Mutating a minibinder against a DUF1320 domain-containing protein

The target is a DUF1320 domain-containing protein: MRPNTLAEAVDRIRSGTAQDVALAEFVDSFDLAATTAARYACLADEPLLSRDPKLDALVGAIAEYLAKQYRLGEVPGWASGPSRRLAQPWFTATGATAGMREYLTYSSPAEFASRNIFTEERPLRRARSELTHESPTKS

The starting minibinder, our first template, is: MEYLDGFGFTEEQKRIIKEAFEEYYRKNLDRRATARRIVRIIGEETLLKKFPVFSNEEQLVKFFAFILEKLLEAA

The predicted pose of the binder on its target:
């Protein structure tokens, strides 16, 4: 079975798939990959640049975050490219108030914050993960 | 408190947070336990609709613990 890669997810977005859908499906495929090598292969190919600088930076943050969270041993070199960070802060909460912006600055993971992306502490968890409410979490 | 105005809470939600903070401060309660109580009184679903950046109770608890700490700094 061929893994669903981050580069393929970006191809889907560029072809009109909703960004949140394509990225969520990618994260599901990444979680299901059986080995460290298979997980790294999900990240290894550089996604094409989109016309959306926020997406370009976000995928760099995702690649570094997942590589570190799953202890893959290395981060794909493309994730450090200049197109993979933003010049200006982006707060992913739409319409965020000043207080929410302060919180997101506090909570954003380093891989996102270093690219000027300010988001919740665990930005790649599924939005409807009903199983994570009460249990000790496995990241 | 004016700090809470920065988040878009309703007046009832602000009342709930302020009452919980007063008890937390006066009785030196556990901050995370107080934050969890706030989340459960206001309602997890209500809060997740208001703040779509969060996806579960533990993220909401961390958020309200942060708010309680900021209120404590101002007290």

Every structure here is predicted, and every verdict on binding is computed from those structures rather than measured.

What happens if the binder takes F to K at position 51, V to R at 53, Q to E at 59 and F to M at 66? The mutations are predicted to be severely damaging. In the template, loop residues F51 and V53 cover target M100, A93 and E120, while in helix 5, Q59 hydrogen-bonds to target E120 and F66 rests on target E102, Y103 and Y106. The mutant cannot be placed reliably. Charges replacing nonpolar contacts and an acid facing an acid are plausible causes.

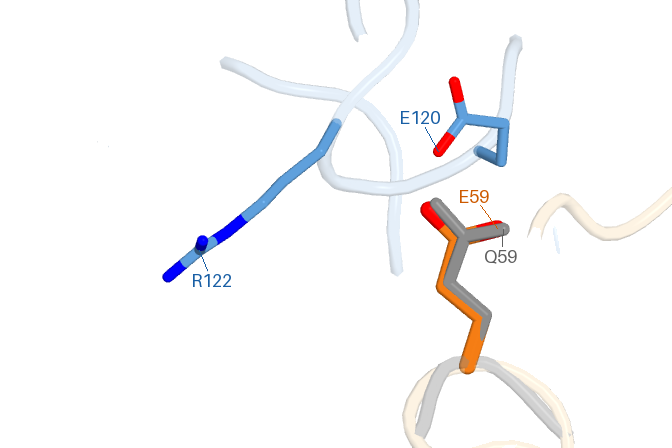
Q to E at position 59, overlaid on the template's pose, with the old side chain gray, the new one orange and target E120 and R122 blue. Each close-up shows one of several predicted models, with close polar atoms joined by dashes; the discussion ignores those that don't recur across predictions.

How about E to H at position 44? This is predicted to be tolerated, with no real gain. The site lies in helix 4, and neither side chain keeps in contact with the target.

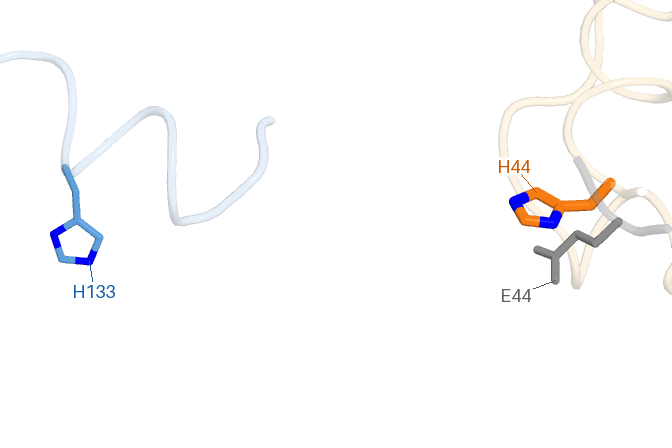
E to H at position 44, with target H133.

Does E to P at position 44 behave differently? Predicted binding is again about the same. Proline can disturb a helix, but it makes no lasting target contact here and has no evident cost.

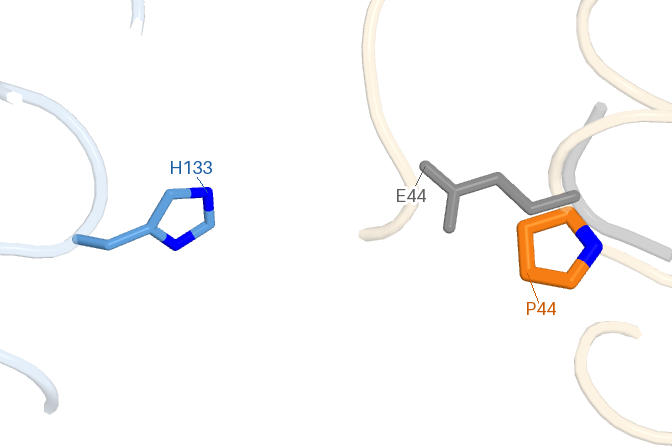
E to P at position 44, with target H133.

And E to M at position 44? It is expected neither to help nor to hurt. Methionine finds no steady partner either, so the template stands.

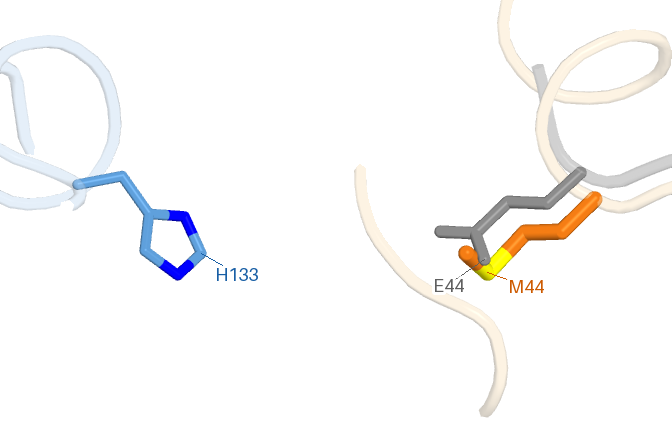
E to M at position 44, with target H133.

What if E to Q at position 44 comes with K to I at 62 and F to Y at 66? The set is predicted to be neutral and is not kept. Binder K62's salt bridge to target E121 gives way to glancing contacts. The new Y66 still lies against target Y103 and Y106, but binder Y3 and K70 lose their polar links to target E102. The contacts do not explain why these losses cost so little.

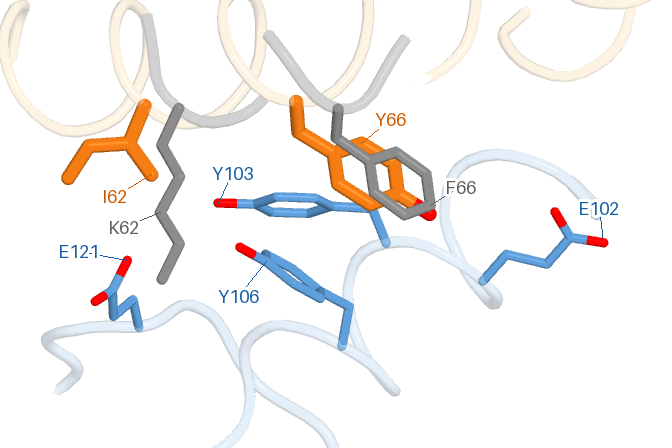
F to Y at position 66 and K to I at 62, with target E102, Y103, Y106 and E121.

What would you expect from F to A at position 7, E to G at 44 and V to A at 53? Binding is predicted to weaken sharply, and no dependable pose emerges. The template's F7, in helix 1, sits on target G99 and M100, and its V53 on target A93 and E120. Alanine is probably too small to cover these surfaces, though glycine could also loosen helix 4.

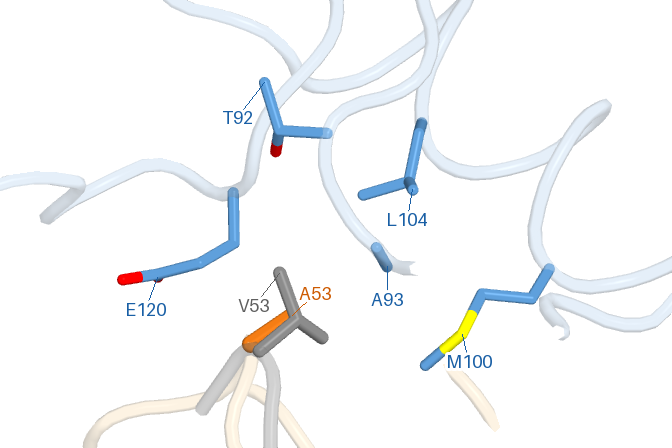
V to A at position 53, with target A93, M100, L104 and E120.

How does a mutant fare with Y to L at position 3, F to R at 7, F to Y at 51 and E to D at 57? These changes are expected to hurt badly, and its placement is uncertain. Leucine cannot reproduce binder Y3's hydrogen bond to target E102, and two phenylalanines on target M100 become more polar. Either could matter, whereas binder E57 has no steady contact to lose.

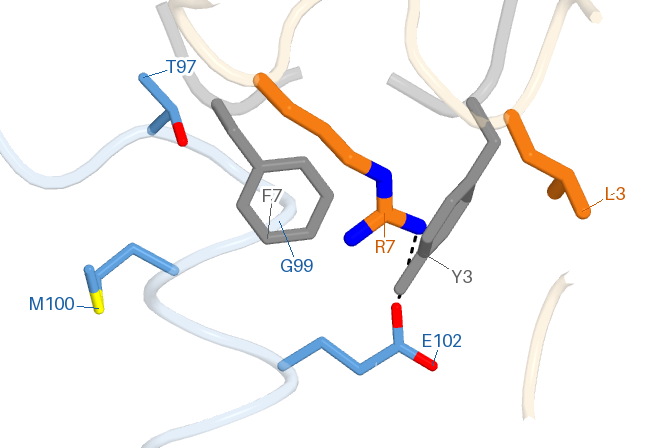
F to R at position 7 and Y to L at 3, with target T97, G99, M100 and E102.

What about F to Y at position 54, S to E at 55, K to Q at 62 and F to Y at 63? The prediction is heavy damage, with no trustworthy pose. Binder F54 and F63 both lie on target M100 and Y103, where added hydroxyls may be hard to accommodate, and glutamine cannot keep the salt bridge to target E121. No single mutation can be blamed.

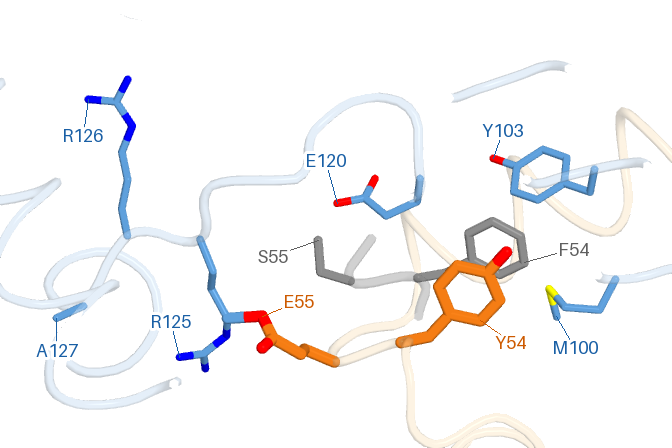
F to Y at position 54 and S to E at 55, with target M100, Y103, E120 and R125.

What does S to E at position 55 do alone? It is predicted to be advantageous, and this mutant becomes the template. The loop serine has no steady partner, but glutamate forms salt bridges with target R122 and R125, apparently outweighing binder V53's lost contact with target A93. The previous mutant's trouble therefore probably involves its other mutations.

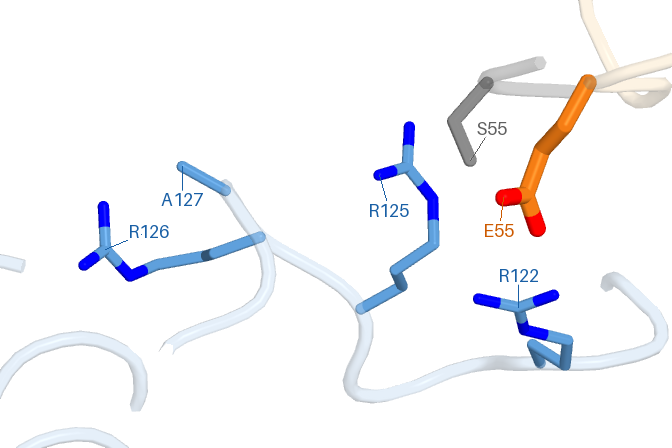
S to E at position 55, with target R122 and R125.

Where does Q to G at position 59 take us? It is predicted to weaken binding and is dropped. In this template Q59 only grazes target Y103, E121 and R122, and the mutant even gains loop contacts, so the interface offers little explanation. Glycine's flexibility may destabilize helix 5.

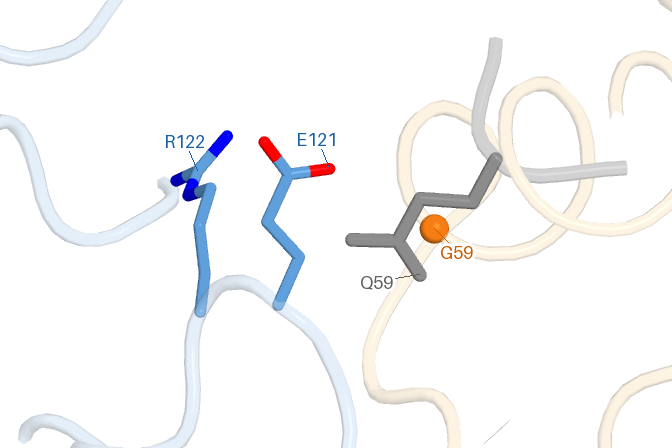
Q to G at position 59, with target E121 and R122.

What follows from V to I at position 53, K to R at 62, F to Y at 63 and E to M at 69? Together they are expected to help, and all enter the template. Where valine barely reaches the target, I53 fits against its A93, M100 and L104. Binder R62 pairs with target E120 as well as E121, despite the nearby positive charge of target R122. Binder Y63 keeps the old ring's contacts, and M69 adds one with target Y106. Broader nonpolar coverage and extra charge pairing may both contribute.

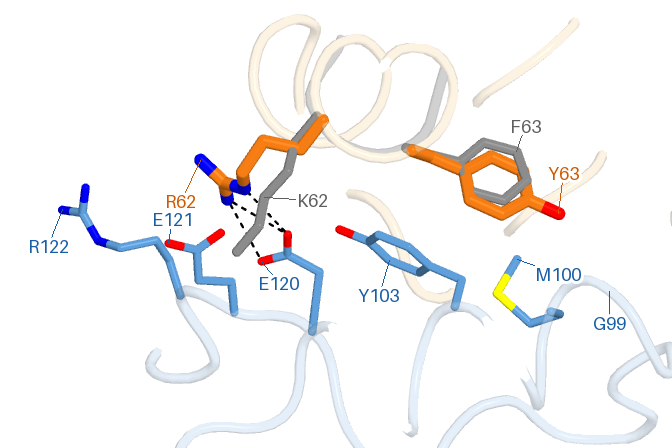
K to R at position 62 and F to Y at 63, with the old binder overlaid on the new pose beside target M100, Y103, E120, E121 and R122.

How is F to P at position 66 received? It is predicted to be highly damaging, leaving no reliable pose. The ring lying on target E102, Y103 and Y106 disappears, and proline probably distorts helix 5. Unlike binder position 44, this site belongs to the interface.

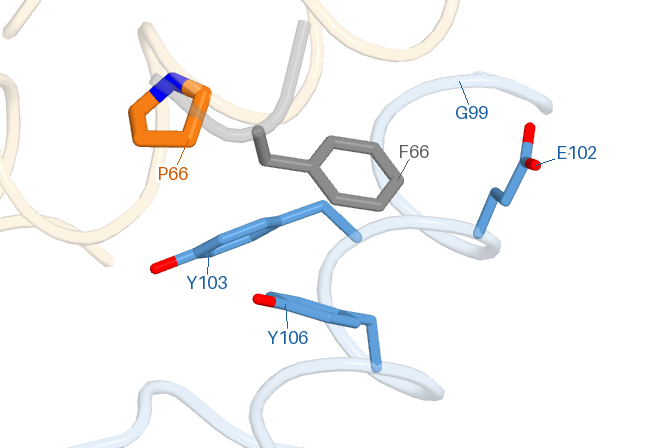
F to P at position 66, overlaid on the template's pose, with target E102, Y103 and Y106.

What comes of G to L at position 6, E to D at 55 and F to Y at 66? The trio is predicted to strengthen binding and is carried forward. Binder L6 retains glycine's backbone hydrogen bonds to target T97 and G99, and D55 retains the salt bridge to target R125. Binder Y66 preserves the ring contacts and adds a hydrogen bond to target E102, which loses its salt bridge with binder K70. The new bond may contribute, but the same tyrosine appeared earlier in a neutral mutant, so credit remains open.

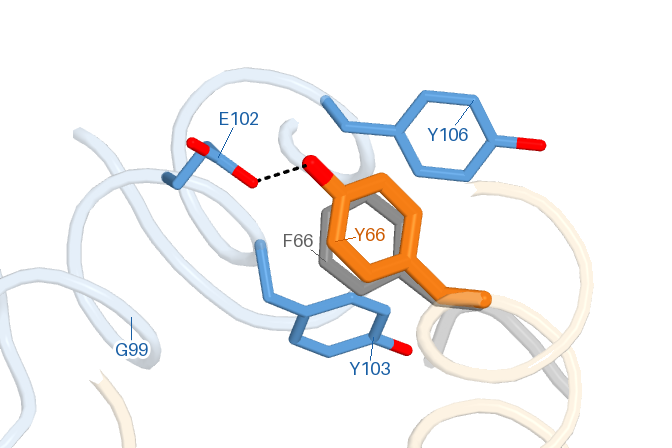
F to Y at position 66, with target G99, E102, Y103 and Y106.

And L to T at position 6, G to T at 8 and Y to I at 66? Expected binding falls steeply, and the pose becomes uncertain. Isoleucine has neither the ring that meets target Y103 and Y106 nor the hydroxyl for target E102. Binder G8 only brushes target T97, but the threonines might disturb the backbone bonds nearby.

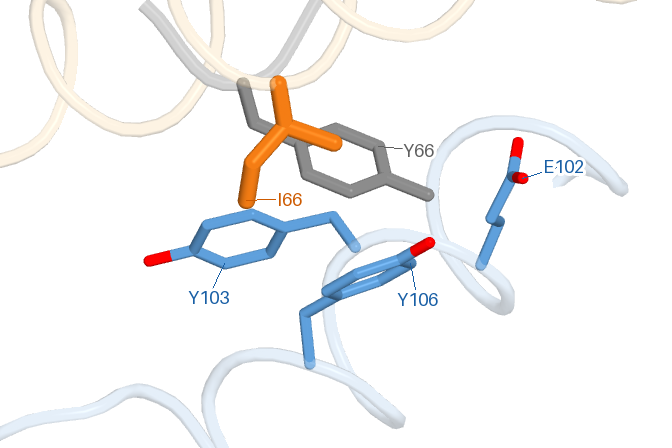
Y to I at position 66, with target E102, Y103 and Y106.

What of F to Y at position 7, F to L at 51, F to N at 54 and Y to F at 66? This combination is expected to hurt greatly, and the binder shifts. Its Y7 and L51 still meet target G99 and M100 respectively, but N54 abandons target M100, Y103 and E120. Hydrogen bonds to target E102, E120 and R125 also vanish. Since F66 served in earlier templates, the missing ring at 54 is a likelier cause, though untested alone.

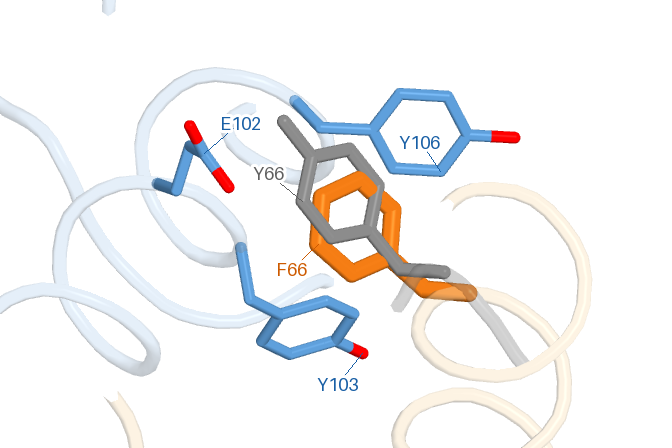
Y to F at position 66, with target E102, Y103 and Y106.

Does L to Q at position 6 matter? It is predicted to be tolerated without real benefit, so leucine stays. Glutamine adds contact with target G99 and keeps the bonds to target T97 and G99, which use the binder's backbone.

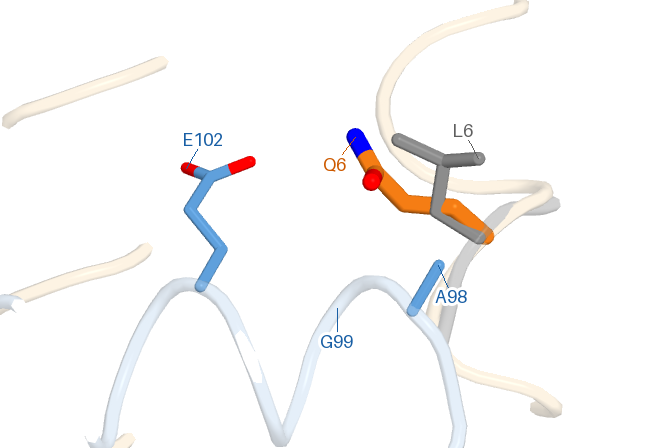
L to Q at position 6, with target A98, G99 and E102.

The best design therefore carries L6, I53, D55, R62, Y63, Y66 and M69. Its interface is modelled with confidence, and it is predicted to bind far better than the start.

Its sequence is: MEYLDLFGFTEEQKRIIKEAFEEYYRKNLDRRATARRIVRIIGEETLLKKFPIFDNEEQLVRYFAYILMKLLEAA

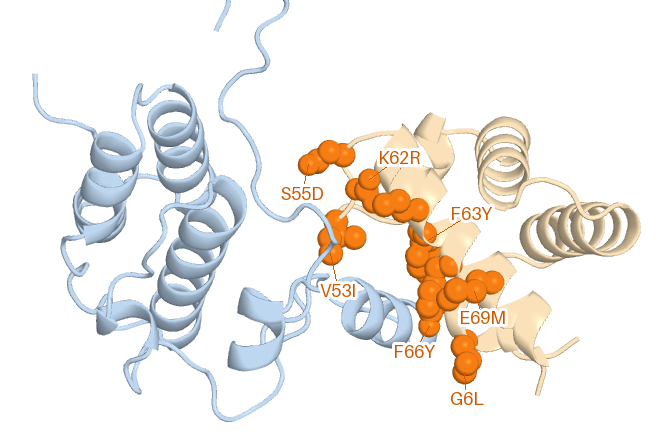
The final complex, with the target pale blue, the binder pale orange and side chains that differ from the start as orange spheres.

So what does this target want? The predictions favor a nonpolar cover over target G99, M100, Y103 and Y106, supplied by aromatic rings at binder positions 7, 51, 54, 63 and 66, with isoleucine at 53 and methionine at 69. Around it they favor complementary charges: an acid at 55 for target R125, the only gain traced to a single mutation, and arginine at 62 for target E120 and E121. Hydrogen bonds complete the fit, from binder Y3 and Y66 to target E102, from binder Q59 to target E120, and from the backbone at 6 to target T97 and G99.

Binder position 44 accepts varied side chains. The predictions argue against glycine at 59 and proline at 66 and, on the less direct evidence of combined mutations, against shrinking or charging the residues of the nonpolar cover.